Target, pyridoxine 5'-phosphate synthase from Crocosphaera watsonii WH 0005: MLTLGVNIDHVATVRQARRTVEPDPVAAAVLAELGGANGITAHLREDRRHIQDRDIRLLRETVRTHLNLEMAATEEMVSIALDVKPDYVTLVPEKREEVTTEGGLDIAGSLEKLKMWWIASKAQTSL

Starting binder, a nanobody (VHH): QVQLVESGGGSVQPGESLRLSCQASGRGANLNIMAWYRQAPGKQRELVARIYSKGKTKYGDSAWGRFTISRDNTRNTVYLQMTSLNVEDTAVYYCNGVRIDTESPPWLGQYWGRGTQVTVSS

In silico complex, binder last:
């Protein structure tokens, strides 16, 4: 069975660029689910460049399918995830400073860390 | 296994102060995030204060600028200094800790103390 996850970050990007309340990523998520989406993805960046804390809280209250929170593996973001309790967490790098001996990002290691956070967040919801 | 033990609770009169302590012990007791929550009878558990490993803090609405969270990482201990207490502060206060370790499963550990009673009455 094919499933559809919809990322709403760009709706929030437009809202922030306009410095208004519209378009609202929470409203977009409702429309996406009515259109057949099986999950909603939003990335809460440490700098809040697009998605805001308000958006994540409201998405938790309104999303009927699954909420996937994309975030960095920082203490602040972890505390937000533990409070909001999304269905999934996807770890994303927000800095290109992941250290290796060559000074570059370890792509394979970063991918494994992303999977590990998803599994750990799932286990935490069983409490 | 991390264990959290709260102390410092008790009965006081309105306007008085209390200092709560919580010490983490066991393997992994160097927790990333430490916090105080409270639960009054018939109410939901609510955040009082949170402190990150480098000392940044976040306060819940109930703190009202009267409470100060601090930590001593060398003793794996978090404190809550409560001043100007009133009857609405009566609750069980719970220590909470979170361990983040992206290199070793489980990547997140969350731990709770058994709580310490604070009672404010005249």
């Amino acid at each position: 069975m094919l499933t559809l996850g919809v990322n709403i970050d760009h709706v929030a990007t437009v809202r922030q660029a306009r410095r208004t309340v519209e378009p609202d990523p929470v409203a977009a998520a409702v429309l996406a689910e009515l259109g057949g989406a099986n999950g909603i993805t939003a990335h809460l960046r440490e700098d809040r460049r697009h998605i805001q804390d308000r958006d994540i809280r409201l998405l938790r209250e309104t999303v009927r399918t699954h909420l996937n929170l994309e975030m960095a593996a920082t203490e602040e973001m972890v505390s937000i995830a533990l409070d909001v309790k999304p269905d999934y967490v996807t770890l994303v790098p927000e800095k290109r400073e992941e250290v290796t001996t060559e000074g570059g990002l370890d792509i394979a290691g970063s991918l494994e860390k992303l999977k590990m956070w998803w599994i750990a967040s799932k286990a935490q919801t069983s409490l | 296994q991390v264990q959290l033990v709260e102390s410092g609770g008790g009965s006081v009169q309105p306007g008085e102060s209390l200092r709560l302590s919580c010490q983490a012990s066991g393997r992994g007791a160097n927790l990333n995030i430490m916090a105080w929550y409270r639960q009054a009878p018939g109410k939901q558990r609510e955040l009082v204060a949170r402190i990150y490993s480098k000392g940044k803090t976040k306060y819940g609405d109930s703190a009202w600028g009267r409470f100060t969270i601090s930590r001593d990482n060398t003793r794996n201990t978090v404190y809550l200094q409560m001043t100007s207490l009133n009857v609405e502060d009566t609750a069980v206060y719970y220590c909470n800790g979170v361990r983040i370790d992206t290199e070793s499963p489980p990547w997140l550990g969350q731990y709770w103390g058994r709580g310490t009673q604070v009672t404010v009455s005249s």

The site centres on a target helix carrying acidic E75, E76 and D83, polar S79, and hydrophobic V78 and L82. Beside it lie the target's loop residues A73 and T74 and strand residues M71, V89 and L91.

Every structure and binding outcome described here is computed, not measured. Residues are numbered sequentially along each chain, without an antibody numbering scheme. All mutations are in the binder, and each design is made from and compared with the working design, the best up to that point.

## Design 1: N32H/G109M

In the starting binder, N32 of CDR1 rests against target E75 and hydrogen-bonds to it, while G109 of CDR3 has no lasting contact. The mutant scores far below the start. The model cannot place it reliably. Histidine may fit poorly against E75, or methionine may disturb CDR3, but the two effects cannot be separated.

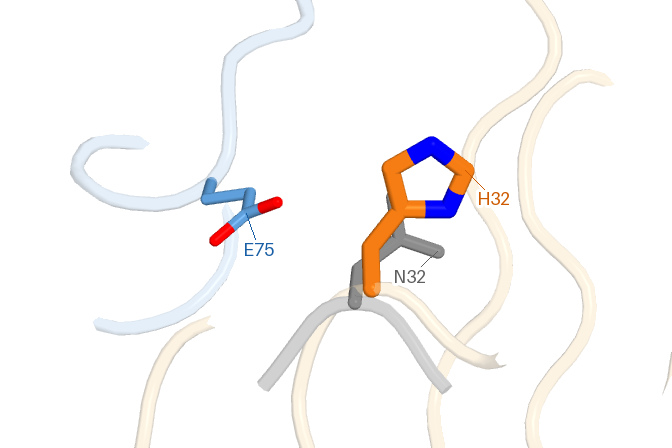
N32H beside target E75, with the old side chain in gray, the new one in orange and the target in blue. These views use one predicted model apiece and draw its polar contacts as dashes; only those that persist from model to model count as bonds in the text.

## Design 2: R50Y/W107F

R50 in CDR2 lies against target S79 and forms a salt bridge with D83, and W107 in CDR3 touches target I119. The predicted effect is strongly negative, and no dependable pose emerges. Tyrosine lacks the charge to pair with D83 and phenylalanine offers less surface than tryptophan, so both could contribute.

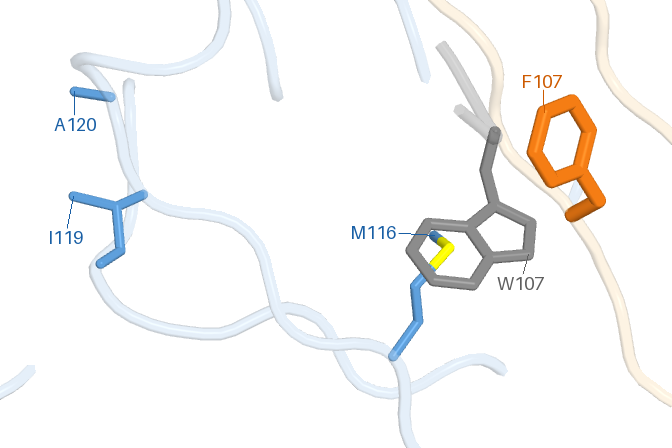
W107F with target M116, I119 and A120.

## Design 3: E103H/W107Y

Both positions are in CDR3, where E103 has no regular partner and W107 meets target I119. By the model, this design is less likely to bind. The pose shifts, Y107 settles on target W117, and binder Y37 gains a hydrogen bond to target D83. H103 stays free, so the smaller, more polar ring at 107 is the likelier cause.

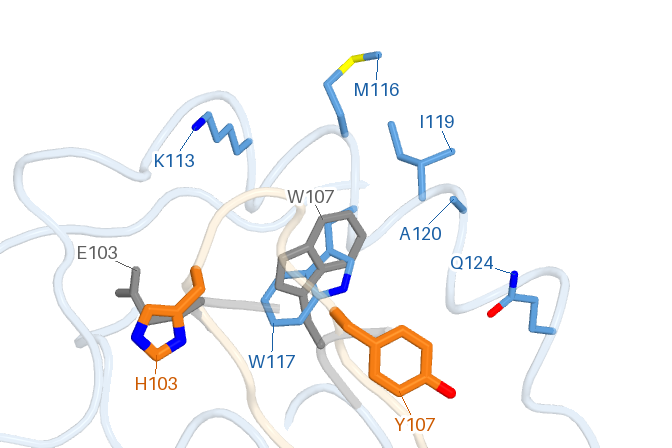
E103H/W107Y with nearby target residues, including W117 and I119.

## Design 4: S53E/L108Q

S53 in CDR2 hydrogen-bonds to target E75, including through the backbone, and L108 in CDR3 leans on target V78. The pair scores far below the working design and leaves the pose uncertain. The chemistry suggests two problems: glutamate brings negative charge toward E75, and glutamine puts a polar group against hydrophobic V78.

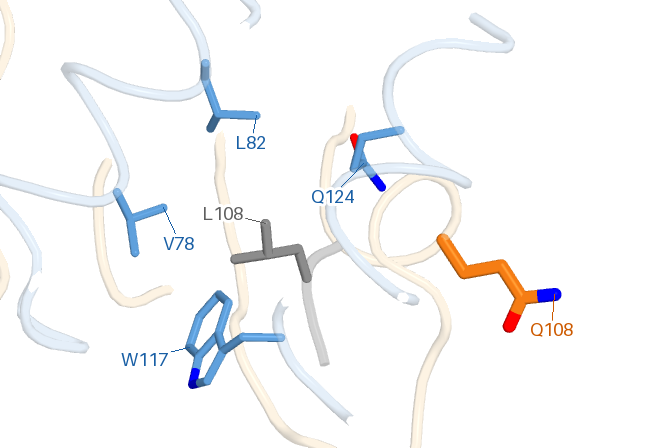
L108Q laid onto the earlier pose, with target V78, L82, W117 and Q124.

## Design 5: R50Y/Q110Y

R50 contacts target S79 and pairs with D83, whereas Q110 in CDR3 only grazes L82. The predicted effect is negative. The binder adopts a different pose, with both tyrosines against target L82. That hydrophobic contact apparently does not make up for the lost salt bridge.

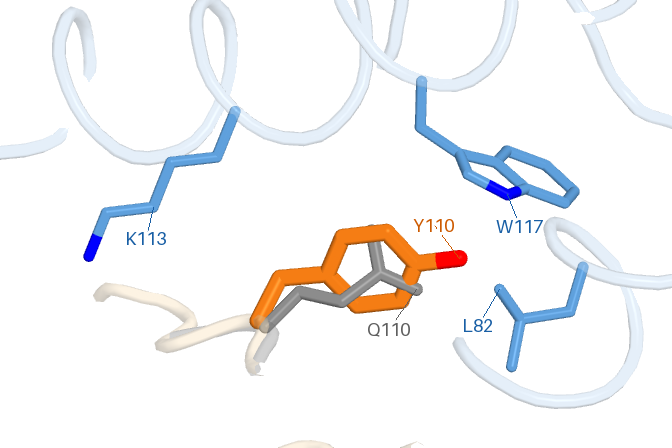
Q110Y with target L82, K113 and W117, the old binder laid onto the new pose.

## Design 6: N30D/Y52F

N30 in CDR1 makes no steady contact. Y52 in CDR2 lies along target E75 and E76 and hydrogen-bonds to S79. This design is more likely to bind, by the model, and becomes the working design.

In a shifted pose, F52 covers target E75 and S79, while D30 remains unengaged. Binder R50 now hydrogen-bonds to S79, K58 forms a salt bridge with D83, and I33 reaches V78, although W107 leaves target I119. Removing the tyrosine hydroxyl may free S79 for R50 and let the binder sit better, though a contribution from D30 cannot be excluded.

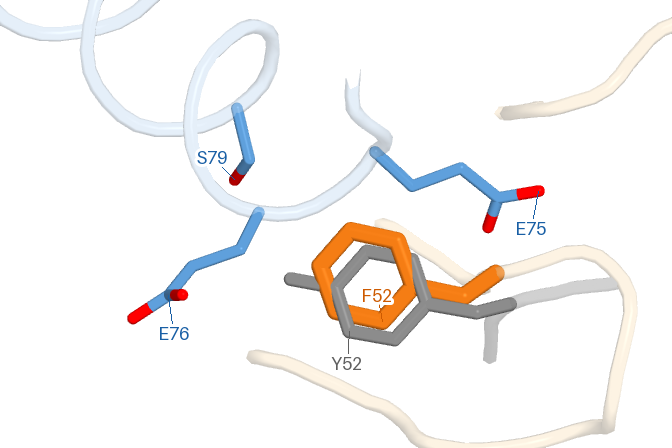
Y52F with target E75, E76 and S79.

## Design 7: K58R/I100V

K58 in CDR2 holds the new salt bridge to target D83, and I100 in CDR3 spans target A73, T74, E75 and V78. The design scores below the working design. As the pose shifts, R58 loses steady contact and V100 keeps only V78. Both mutations preserve chemical character, which suggests that side-chain length and shape matter here.

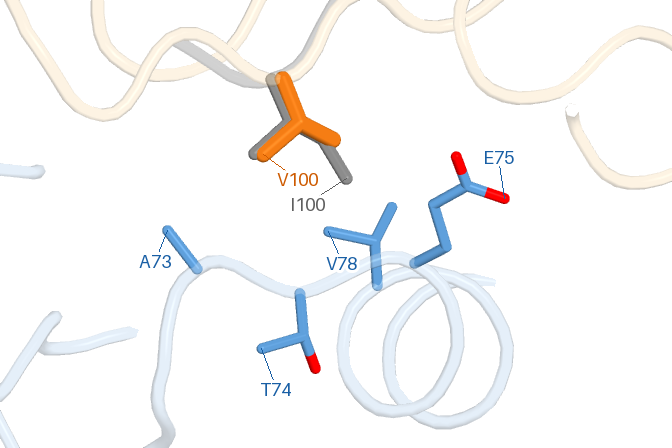
I100V with target A73, T74, E75 and V78.

## Design 8: I33P/I100Y

I33 in CDR1 sits on target E75 and V78, which I100 also touches along with A73 and T74. The model rates this design much less likely to bind and finds no convincing placement. Proline may distort the backbone, and tyrosine may be too large for the space isoleucine fills.

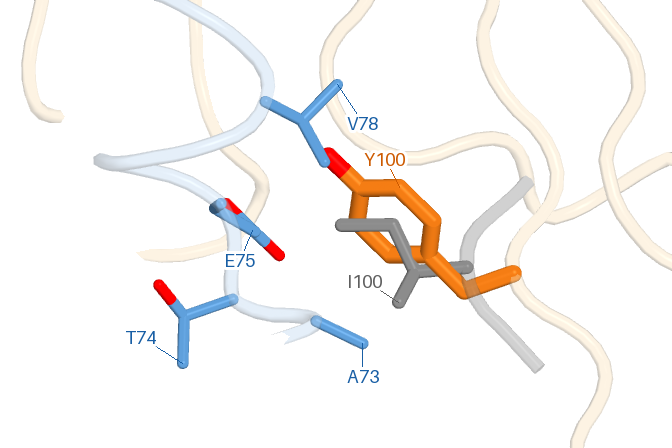
I100Y laid onto the earlier pose, with target A73, T74, E75 and V78.

## Design 9: I33T/L108F

I33 contacts target E75 and V78, and L108 now nestles against V78 and L91. The predicted effect is large and negative. T33 hydrogen-bonds to E75 but gives up V78, while F108 keeps V78 and exchanges L91 for target W117 and W118. The pose moves, and binder R50 loses its hydrogen bond to S79. The new contacts seem a poor trade for the fit of the original aliphatic side chains.

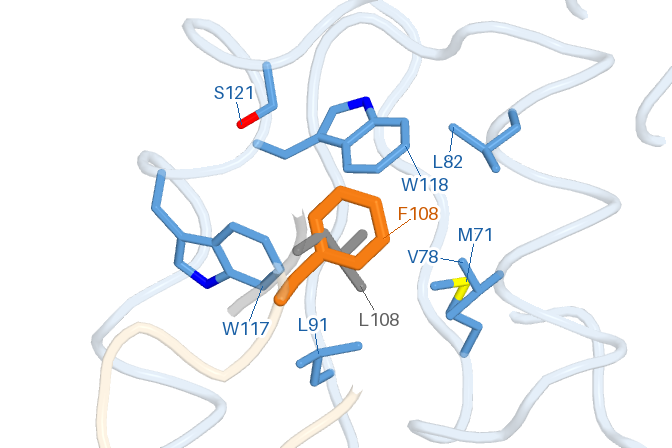
L108F among target residues including V78, L91, W117 and W118.

## Design 10: I100V/L108Y

Both CDR3 residues touch target V78, with I100 extending to A73, T74 and E75, and L108 to L91. This combination scores below the working design. In the shifted pose, V100 retains A73 and V78, but Y108 merely brushes target W117. Valine probably underfills its place, while tyrosine appears not to fit where leucine sits.

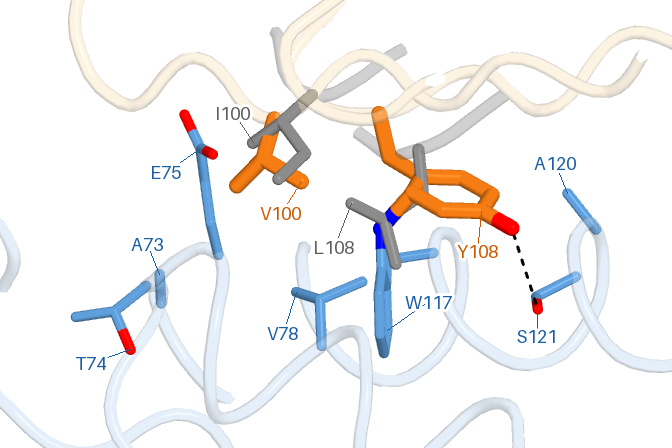
I100V/L108Y with target residues including A73, V78 and W117.

## Design 11: I100H/L108Y

The same residues change, I100 over target A73, T74, E75 and V78, and L108 over V78 and L91. By the model, the result is far less likely to bind, and its pose is unresolved. Only position 100 differs from design 10, so alongside Y108, histidine fares worse than valine. A polar ring probably suits this surface less than a branched hydrocarbon does.

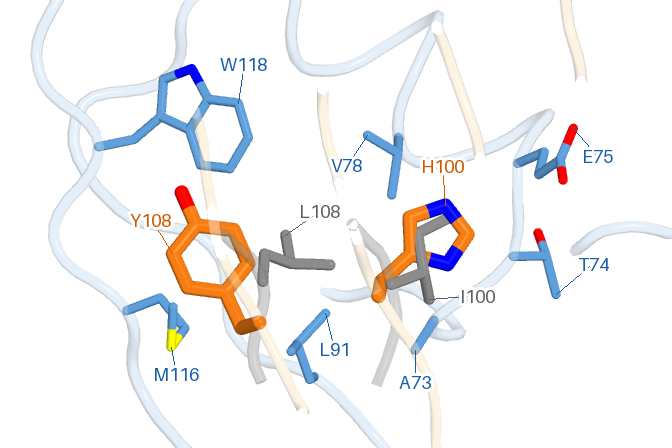
I100H/L108Y laid onto the earlier pose, with target residues including A73, V78 and L91.

## Design 12: I33N/S53D

I33 lies on target E75 and V78, and S53 hydrogen-bonds to E75. The design scores far below the working design, with no trustworthy pose. Asparagine offers V78 little hydrophobic surface, and aspartate, like glutamate in design 4, would be expected to repel E75.

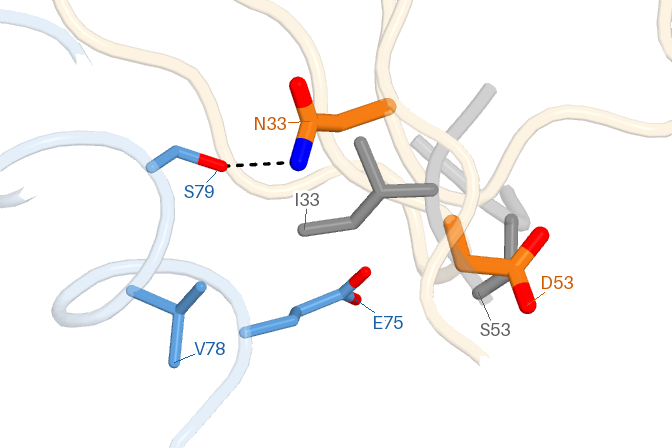
I33N/S53D with target E75, V78 and S79.

## Design 13: A29S/T102P

A29 in CDR1 has no stable contact, and T102 in CDR3 just skims target A73. The predicted effect is positive, and both mutations join the working design. The pose adjusts and P102 rests against A73, while S29 stays unengaged. Proline may supply a compact hydrophobic contact and stiffen CDR3 in a useful shape, although neither mutation is tested alone.

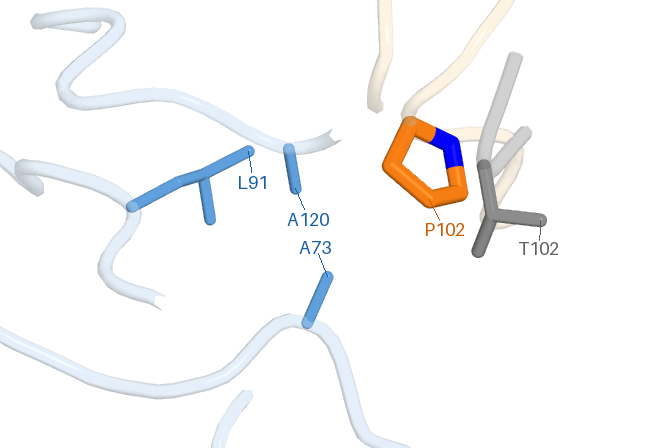
T102P with target A73, L91 and A120, the old binder laid onto the new pose.

## Design 14: D101N/G109Q

Neither D101 nor G109, both in CDR3, has a steady partner on the target. The mutant scores about level with the working design and is not adopted. The replacements also stay clear of the target, which probably explains the tolerance. Binder R50 picks up target L82 without evident benefit.

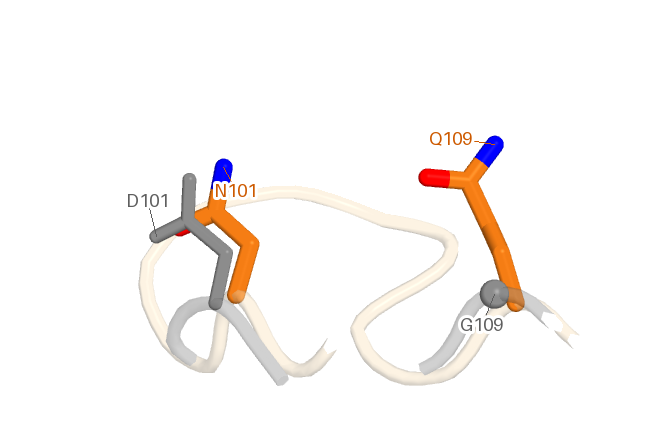
D101N/G109Q, with no target residue close enough to draw.

## Design 15: K56T/G109Q

K56 in CDR2, like G109, makes no lasting contact. The predicted effect is essentially neutral, so the working design stands. T56 and Q109 do not engage the target, and binder R50 again touches target L82. Losing a positive charge seems to cost little when that charge has no partner.

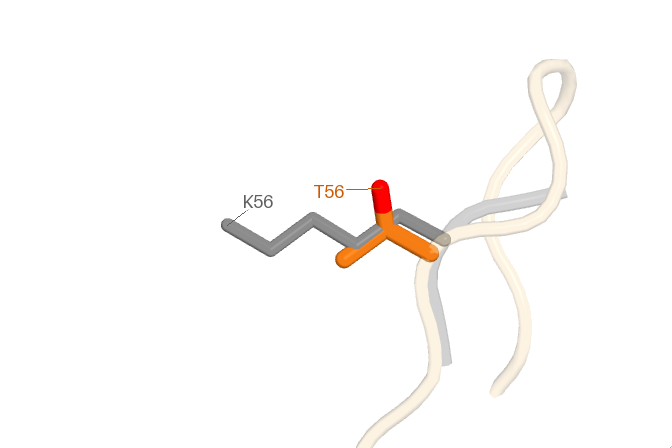
K56T, with no target residue close enough to draw.

## Design 16: K58R/L108M

K58 pairs with target D83, and L108 rests on target V78. This design is much less likely to bind, by the model. In a shifted pose, R58 pairs with target E76 instead and comes near the like charge of target R48, while M108 loses steady contact. Binder V98 gains L82, but R50 loses its hydrogen bonds to S79, and I100 leaves A73. As in design 7, arginine does not keep the D83 bridge, suggesting that charge alone is insufficient at 58.

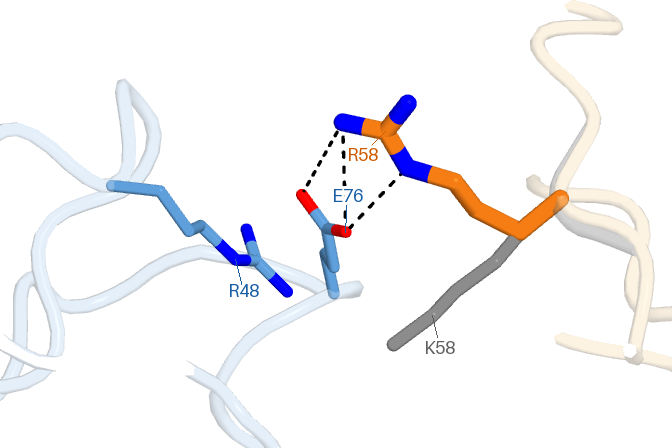
K58R with target R48 and E76, the old binder laid onto the new pose.

## Design 17: F52V/S53V

F52 now covers target E75, E76 and S79, next to the hydrogen bonds from S53 to E75. The predicted effect is sharply negative. V52 reaches only E75, V53 hardly meets it, and in the altered pose binder R50 no longer hydrogen-bonds to S79. Valine probably lacks both the breadth needed at 52 and the hydroxyl useful at 53.

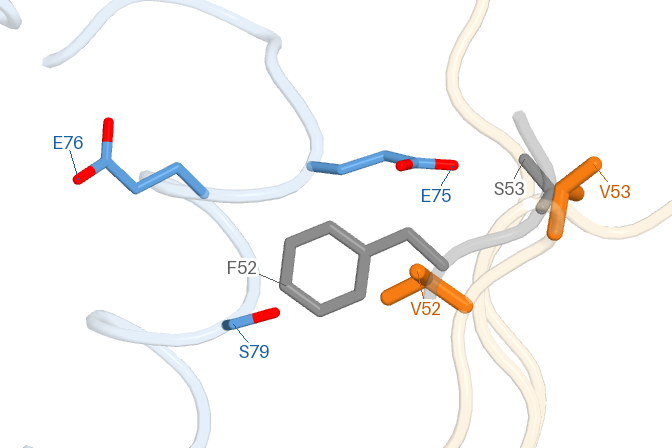
F52V/S53V with target E75, E76 and S79.

## Design 18: F52N/W107F

F52 lies along target E75, E76 and S79, and W107 by now spreads over target A73, V78, V89 and L91. The design scores below the working design. N52 only grazes E75, and F107 keeps just L91. The shifted pose adds contacts from binder K58 to D83, I100 to T74 and L108 to L91, but breaks a hydrogen bond from R50 to S79. Both smaller side chains probably leave too much surface uncovered.

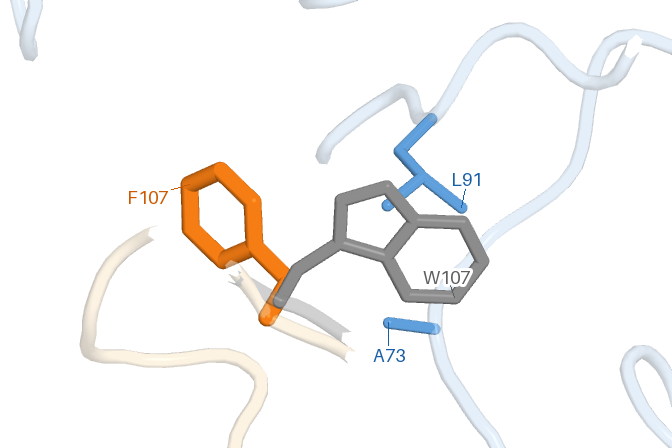
W107F with target A73 and L91, the old binder laid onto the new pose.

## The final design and what the target favors

The best overall is design 13, carrying A29S/N30D/Y52F/T102P. It scores far above the start, and its interface is predicted with confidence.

Final sequence: QVQLVESGGGSVQPGESLRLSCQASGRGSDLNIMAWYRQAPGKQRELVARIFSKGKTKYGDSAWGRFTISRDNTRNTVYLQMTSLNVEDTAVYYCNGVRIDPESPPWLGQYWGRGTQVTVSS

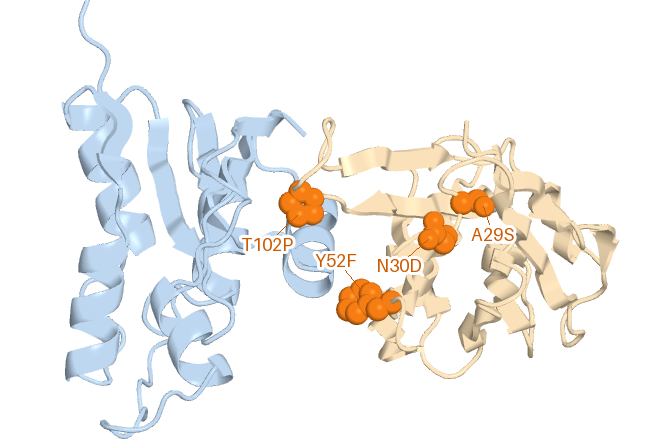
The final complex, with the target in pale blue, the binder in pale orange and side chains that differ from the start as orange spheres.

Since mutations are always paired, preferences at single positions are inferences. Along the target helix, the predictions favor binder R50 hydrogen-bonding to S79 and joining K58 in salt bridges to D83. They favor a broad, nonpolar ring at 52, and a small hydrogen-bonding serine at 53 facing target E75, with binder N32 alongside.

Around target V78, the model prefers aliphatic side chains of the original shape: binder I33, I100 and L108. Binder W107 provides the large surface that reaches target A73, V78, V89 and L91, and compact P102 adds to the contact with A73. Binder positions 56 and 101 accept the polar replacements tried, and 109 accepts glutamine.

The predictions argue against acidic residues at 53, tyrosine at 50, arginine at 58, smaller side chains at 52 or 107, and polar or ring-containing replacements at 33, 100 and 108. Even I100V and L108M appear only in lower-scoring designs, so this target seems to need a close match in shape as well as chemistry.